# A helical minibinder against the ribonuclease P protein component

The starting design was a 63-residue minibinder that laid its first and third helices against the ribonuclease P protein component from Planctomycetota.

Target sequence: MHYSFGKTRRVTRSGDFTKIIRLGTCVADGTLVLFALPMAASDEGMRIGITIPKKTGNAVVRNRWKRLIRESFRQQQANLPSGYEFIVRPKRGASLDWIAIQKSIPRLAKKAAKRASQVNSK

Starting design: QPPPFDYIELWSEFEEVFDENLGDPKLYKKLQDFFKKEYGKRYKEIEDWVRTKYEQMMEDANQ

Folding the sequences together gives this model.
């Protein structure tokens, strides 16, 4: 049974957010923007950070965005590329929509990982 | 020594200009002009970042 999927580790330091946005591969759709940066070495874990612009809404709305993004990652982490740090934020103007978030996260995470690996072939 | 860039804020600024001008053939020029105006001589420090994010976002927009 026993591959432990433990909790996805969190990106919590502002320096780590800055590094991932600066160096990571960005992808977006109508719901989310996602940045992906490979972890060093052979780390097969996953780290996720969430940043919600203040323009997205009041504290209640922003906390709902954070909760749904985290829950979507938690439910789907076995299907996401391992070995990446992700930063996720709402796309500018996006409406809060659980079904859209569920579809967006695996699509964007896989696209970012594939795009990052294609840069290395050059 | 100048302060480090706040890339969370840089992305918000980038996204606003990009989305408001998507479809304009001068989009990249508008991104450059915005960041040159906002950051002056320090634009050279983020020039590659602006170009890279533009290329990545245009790849998504063309799909």
């Amino acid at each position: 049974m026993h591959y432990s999927f433990g909790k996805t580790r969190r990106v919590t330091r502002s320096g780590d957010f800055t590094k991932i946005i600066r160096l990571g591969t960005c992808v977006a759709d109508g719901t989310l923007v996602l940045f992906a940066l490979p972890m060093a070495a052979s780390d097969e874990g996953m780290r996720i950070g969430i940043t919600i612009p203040k323009k997205t809404g009041n504290a209640v709305v922003r906390n709902r965005w954070k909760r749904l993004i985290r829950e979507s990652f938690r439910q789907q982490q076995a299907n996401l590329p391992s070995g990446y740090e992700f930063i996720v934020r709402p796309k500018r103007g996006a409406s809060l929509d659980w079904i859209a978030i569920q579809k967006s996260i695996p699509r964007l995470a896989k696209k970012a990982a594939k795009r990052a690996s294609q840069v290395n072939s050059k | 020594q100048p302060p480090p860039f706040d890339y969370i804020e840089l992305w918000s600024e980038f996204e606003e200009v990009f989305d408001e001008n998507l479809g304009d053939p001068k989009l990249y020029k508008k991104l450059q002009d915005f960041f040159k105006k906002e950051y002056g001589k320090r634009y050279k420090e983020i020039e590659d970042w602006v170009r890279t994010k533009y290329e990545q976002m245009m790849e998504d927009a063309n799909q």

Every structure and effect described here was predicted, and none was measured.

On binder helix 1, Tyr7 and Ile8 gathered around the target's helical Ile21, while Trp11 covered a strand surface formed by target Cys26, Val33, Phe35 and Arg89. The binder's Glu15, Asp19 and Glu20 faced a basic patch of target Arg89, Lys91 and Arg92. On helix 3, Trp49, Lys53, Gln56 and Asp60 hydrogen-bonded to the target backbone between Ile21 and Ala28, and Glu59 and Asp60 paired with target Arg115.

Each trial was built on and compared with the reference, the best design up to that point.

## Trial 1: E15P and Q56M

With E15P and Q56M, predicted affinity fell sharply. The variant could not be placed reliably on the target. Binder Glu15 had formed salt bridges with target Arg89 and Lys91, and Gln56 had bonded to the backbone of target Cys26. Proline removes the charge and disrupts helices, making it the likelier cause, though neither substitution was tested alone.

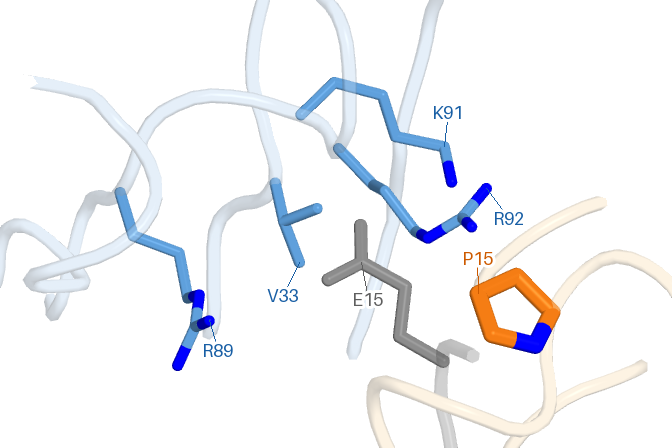
E15P laid onto the reference pose near target Arg89, Lys91 and Arg92, with the old side chain gray, the new one orange and target residues blue. Only one of the repeated predictions is pictured each time, with dashes for its possible hydrogen bonds; the discussion ignores those that don't recur across predictions.

## Trial 2: I8V, K37R and K53R

The combination of I8V, K37R and K53R came out behind in the prediction. The shorter Val8 kept target Ile21 but lost Phe17, and position 37, on binder helix 2, made no lasting contact. Arg53 retained the lysine's contacts and added a hydrogen bond to the backbone of target Arg22. Nearby, binder Gln56 and Met57 lost packing against target Thr25 and Cys26 respectively, so the bulkier arginine may have unsettled helix 3.

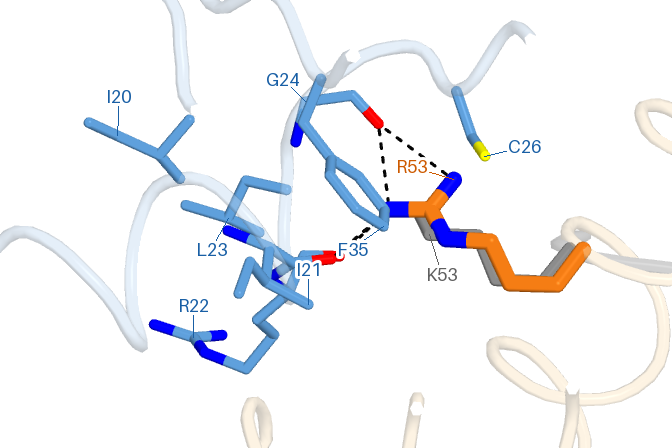
K53R beside target Ile21, Arg22, Gly24, Cys26 and Phe35.

## Trial 3: W11F and Q56D

Predicted affinity rose with W11F and Q56D, and both entered the reference. Phe11 covered the same target residues as tryptophan had. Asp56 kept the hydrogen bond to the target's Cys26 backbone, left Thr25 and bonded through its own backbone to Arg115. The smaller ring may fit the strand surface more comfortably, but the two effects were not separated.

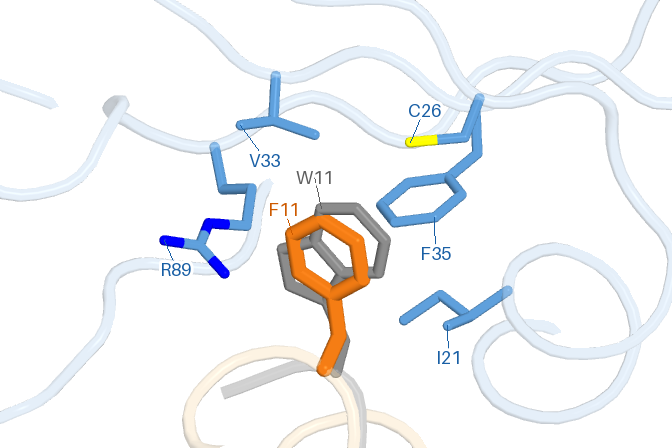
W11F against target Cys26, Val33, Phe35 and Arg89.

## Trial 4: F11Y

F11Y alone lowered predicted affinity. The ring still lay on target Cys26, Val33, Phe35 and Arg89. Binder Ser12 gained a hydrogen bond to target Arg89, while Met57 lost touch with target Cys26. A largely nonpolar patch probably offers the added hydroxyl little in return for the water it must shed.

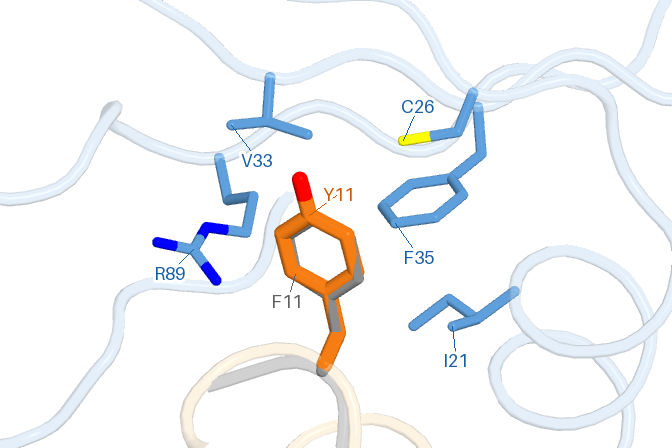
F11Y among target Ile21, Cys26, Val33, Phe35 and Arg89.

## Trial 5: D56Y

D56Y left predicted affinity about level, and the reference kept aspartate. Tyrosine gave up the hydrogen bonds to target Cys26 and Arg115 and instead rested against both residues and Thr25. The broader packing may have offset the lost polar contacts.

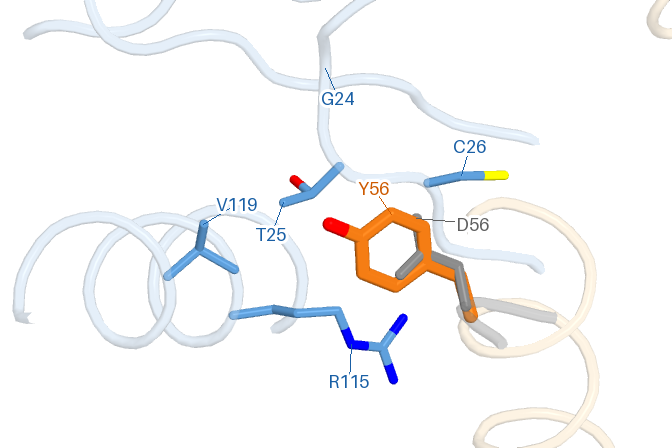
D56Y next to target Thr25, Cys26 and Arg115.

## Trial 6: D60S

D60S came out ahead in the prediction and was carried forward. Serine preserved the packing against target Val27 and the hydrogen bond to the Ala28 backbone, while giving up salt bridges to Lys111 and Arg115. Binder Asp56 now formed a salt bridge with target Arg115. A small neutral side chain plausibly satisfied the strand backbone without the cost of stripping water from a carboxylate.

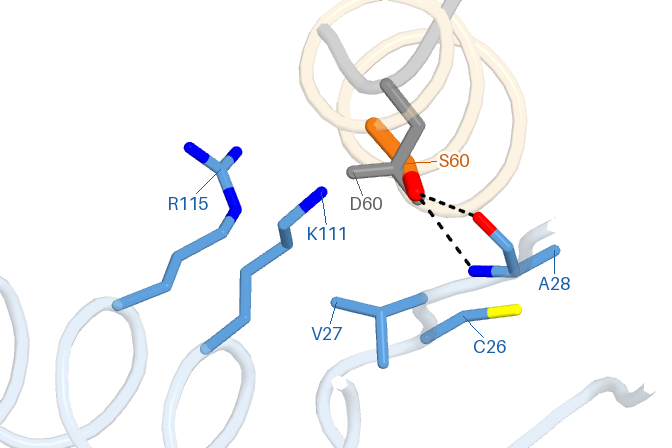
D60S with target Val27, Ala28, Lys111 and Arg115.

## Trial 7: E16D and D56E

Together, E16D and D56E made little difference to the prediction and were not kept. Asp16 formed salt bridges with target Lys55 and Arg92, where glutamate had only leaned on Arg92. Glu56, however, lost target Arg115, and binder Lys53 lost its bonds to the target backbone at Ile21 and Arg22. Gains on one helix may have cancelled losses on the other.

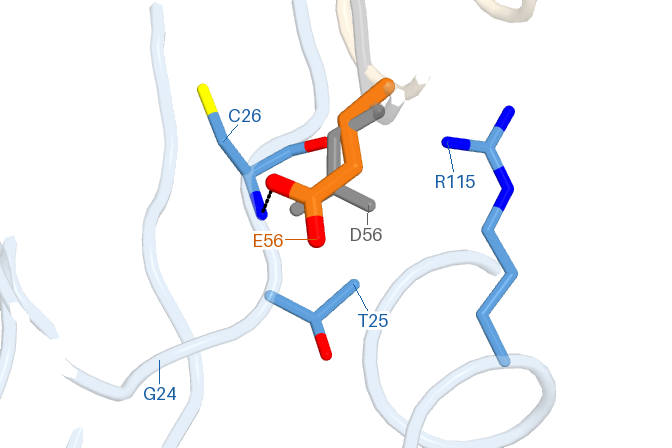
D56E near target Thr25, Cys26 and Arg115.

## Trial 8: F11P, E15D and E55K

The variant carrying F11P, E15D and E55K finished far behind in the prediction. No dependable model of the complex emerged. Proline removed the ring from the target's strand surface and probably distorted helix 1, while aspartate shortened the reach toward target Arg89 and Lys91. Binder Glu55 had only grazed target Arg115, so its replacement seems a less likely cause.

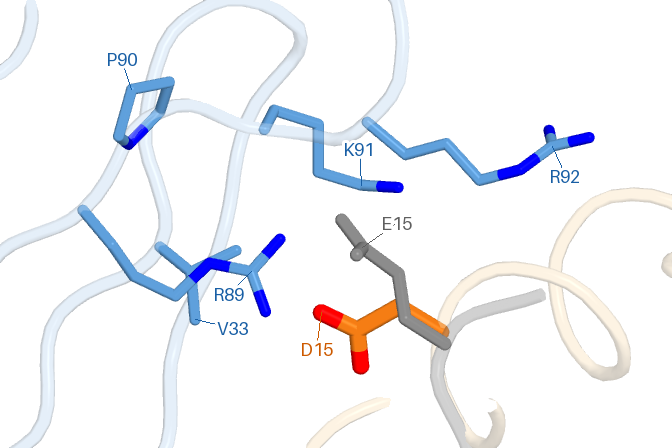
E15D superimposed on the reference pose, facing target Arg89, Lys91 and Arg92.

## Trial 9: I8V, E38K and E59I

I8V, E38K and E59I raised predicted affinity, giving a new reference. Val8 lost target Phe17, stayed on Ile21 and bonded through its backbone to Arg89, which binder Ser12 also engaged again. Ile59 lay against target Arg115 as glutamate had, and binder position 38 had no persistent contact. Isoleucine may suit the aliphatic stretch of that arginine, but no substitution was isolated, and I8V had also been part of the setback in trial 2.

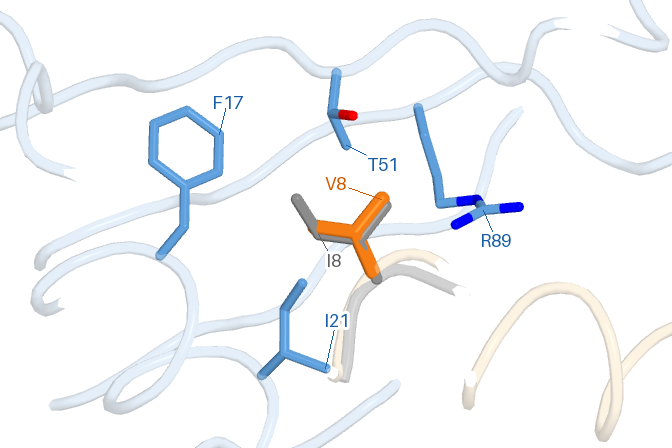
I8V amid target Phe17, Ile21, Thr51 and Arg89.

## Trial 10: Y7L, V8E and D56W

Predicted affinity dropped steeply under Y7L, V8E and D56W. The binder's placement became too uncertain to assign contacts. Tyr7 and Val8 had both covered target Ile21, so removing a ring and adding a charge there may have spoiled a hydrophobic contact. The bulky Trp56 could also have contributed, although tyrosine had been tolerated at that position.

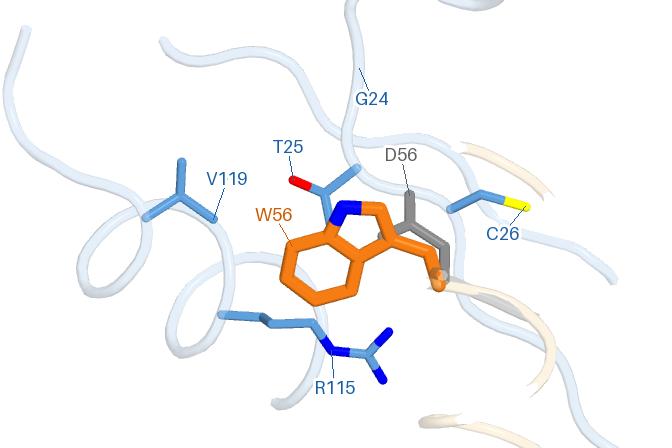
D56W overlaid on the reference pose beside target Thr25, Cys26 and Arg115.

## Trial 11: Y7T and I59E

Y7T with I59E put the design far behind in the prediction. Thr7 still touched target Thr18 and Ile21 but no longer reached Arg22, while Glu59 stayed against target Arg115. Threonine offers less surface than tyrosine and is a poor helix former, which could explain the loss, though undoing the earlier E59I substitution may have added to it.

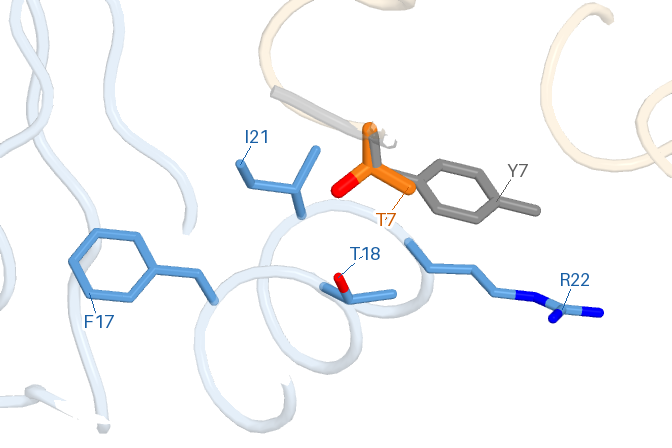
Y7T alongside target Phe17, Thr18, Ile21 and Arg22.

## Trial 12: E16K and D56Q

After E16K and D56Q, predicted affinity was essentially unchanged, and the reference stood. Lys16 lost the salt bridge to target Lys55 and brought a positive charge near Arg92. Gln56 held the target's Cys26 backbone and added packing on Thr25 but lost Arg115. Tolerance of a charge reversal suggests that binder position 16 contributed little.

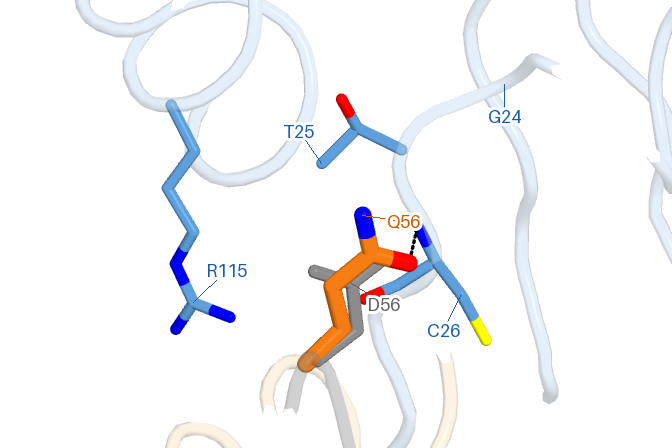
D56Q by target Gly24, Thr25, Cys26 and Arg115.

## Trial 13: F11W and E15D

A large fall in predicted affinity followed F11W and E15D. Tryptophan touched the same target residues as phenylalanine. Asp15 kept only the salt bridge to target Lys91, losing Arg89 and both the packing and the backbone bond at Arg92. Glutamate's extra methylene appears necessary to span this patch, although the larger ring at position 11 may share the blame.

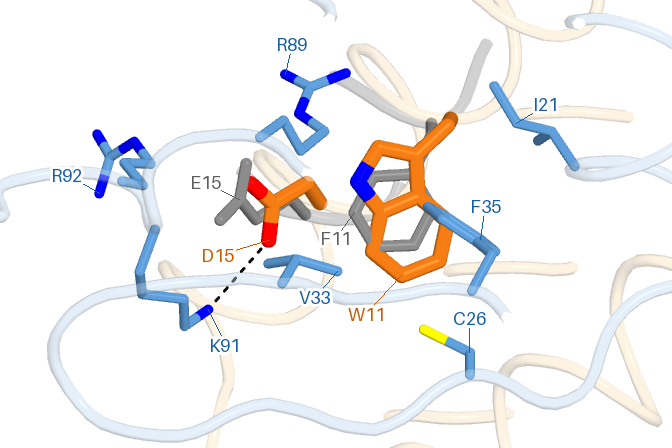
F11W and E15D with target Cys26, Val33, Phe35, Arg89, Lys91 and Arg92.

## Trial 14: S12E, E15Q and I59Q

With S12E, E15Q and I59Q, the design trailed far behind in the prediction. Glu12 turned serine's hydrogen bond with target Arg89 into a salt bridge and touched target Pro53, and Gln59 added a hydrogen bond to target Arg115. Gln15, however, merely rested on target Lys91 and Arg92, and binder Asp19 lost its salt bridge to Lys91. The new contacts apparently could not replace the charge at position 15.

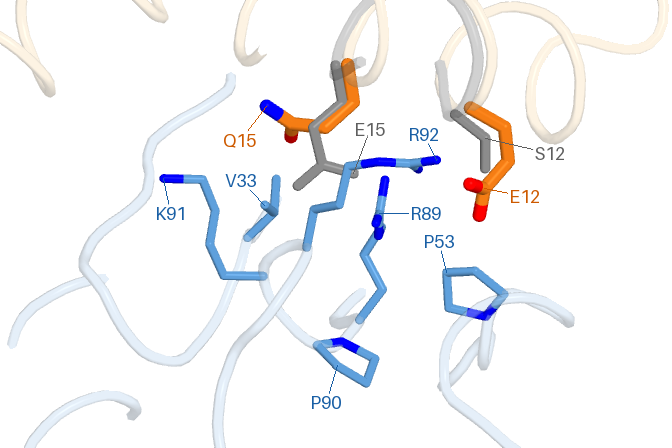
E15Q and S12E near target Pro53, Arg89, Lys91 and Arg92.

## Trial 15: E20D

E20D came out about even in the prediction and was not adopted. The shorter acid kept the salt bridge with target Arg92, whose long side chain and loop position may let it adjust to either partner.

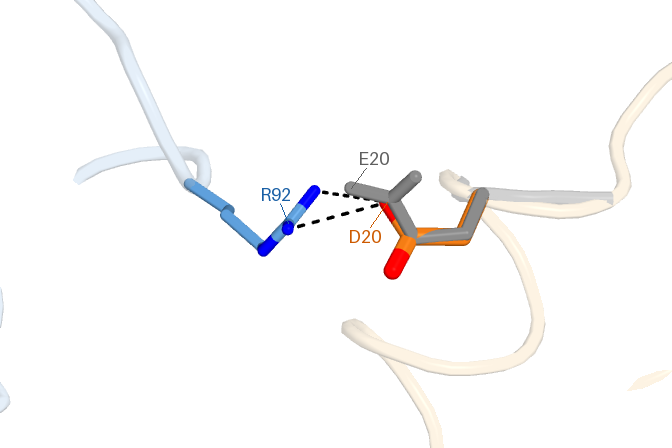
E20D opposite target Arg92.

## Trial 16: V8I, E20D and D56Q

Predicted affinity held roughly steady with V8I, E20D and D56Q, so the reference was retained. Ile8 regained target Phe17, Asp20 paired with target Arg92, and Gln56 kept the bond to target Cys26. Binder Lys53 lost its bonds to the target backbone at Ile21 and Arg22. Since E20D and D56Q had each appeared in a neutral trial, valine and isoleucine seem about equally suitable at position 8.

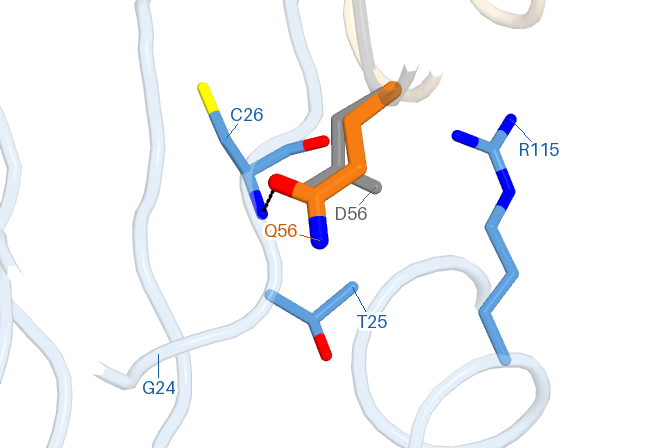
D56Q facing target Thr25, Cys26 and Arg115.

## Trial 17: W49Q

On its own, W49Q sent predicted affinity sharply down. The variant had no trustworthy position on the target. Trp49 had hydrogen-bonded to the backbone of target Ile21 while lying against Arg22. Glutamine can also donate a hydrogen bond, so the indole's broad, rigid surface was probably what it failed to replace.

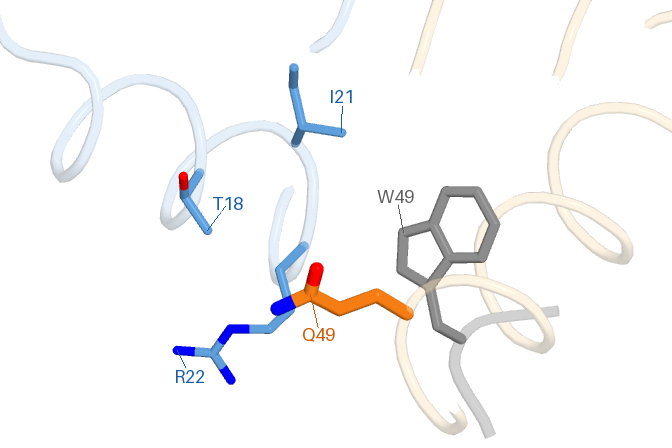
W49Q close to target Thr18, Ile21 and Arg22.

## Trial 18: V8L, D19N and M57G

V8L, D19N and M57G came out far behind in the prediction. Leu8 touched target Ile21 and Thr51 but lost the bond to Arg89. Asn19 gave up the salt bridge to target Lys91, as did binder Glu15. Gly57 abandoned methionine's packing on target Cys26 and Ala28 and may have loosened helix 3. Any of these losses could have contributed.

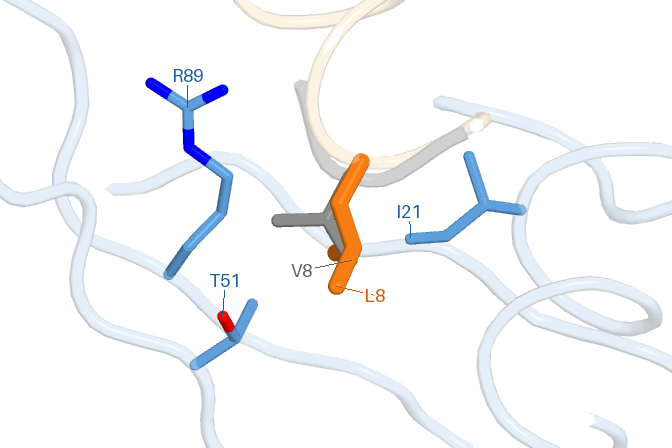
V8L among target Ile21, Thr51 and Arg89.

## The resulting design

The best design was the reference established in trial 9, carrying I8V, W11F, E38K, Q56D, E59I and D60S. Its predicted affinity was far above that of the starting design, and its interface was modelled with confidence.

Final sequence: QPPPFDYVELFSEFEEVFDENLGDPKLYKKLQDFFKKKYGKRYKEIEDWVRTKYEDMMISANQ

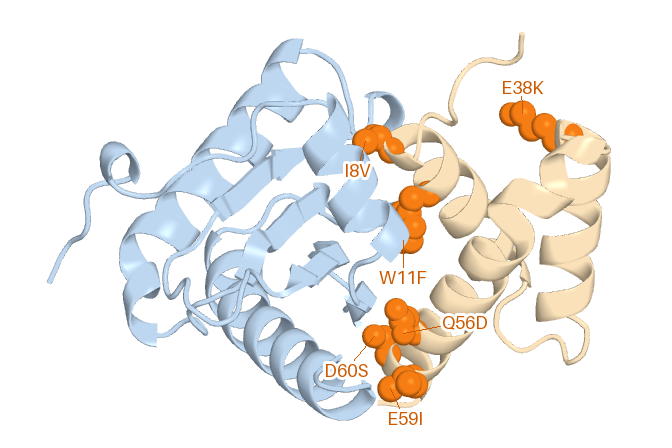
The whole final complex, with the target pale blue, the binder pale orange and side chains that differ from the start as orange spheres.

## What this target wants from a binder

The predictions favored aromatic and hydrophobic cover around target Ile21, Arg22 and the neighboring strands. Binder Trp49 had the most direct support, and phenylalanine beat tyrosine at position 11. Evidence for Tyr7, for Met57 and for valine or isoleucine at position 8 came from combined substitutions and was less certain.

Opposite target Arg89, Lys91 and Arg92, the predictions favored glutamate at binder position 15, probably supported by Asp19. Every variant that replaced Glu15 fell far behind, though each also carried other changes. Binder position 20 accepted either acid, and position 16 even tolerated lysine.

Along the target strand from Thr25 to Ala28, the preferred design made hydrogen bonds to the backbone, with neutral serine outperforming aspartate at binder position 60 despite the basic residues nearby. Position 56 accepted varied side chains, and Lys53 and Ile59 were retained without being tested alone. The predictions argued against proline or glycine in the contacting helices, against trimming the rings at binder positions 7 and 49, and against shortening or neutralizing Glu15.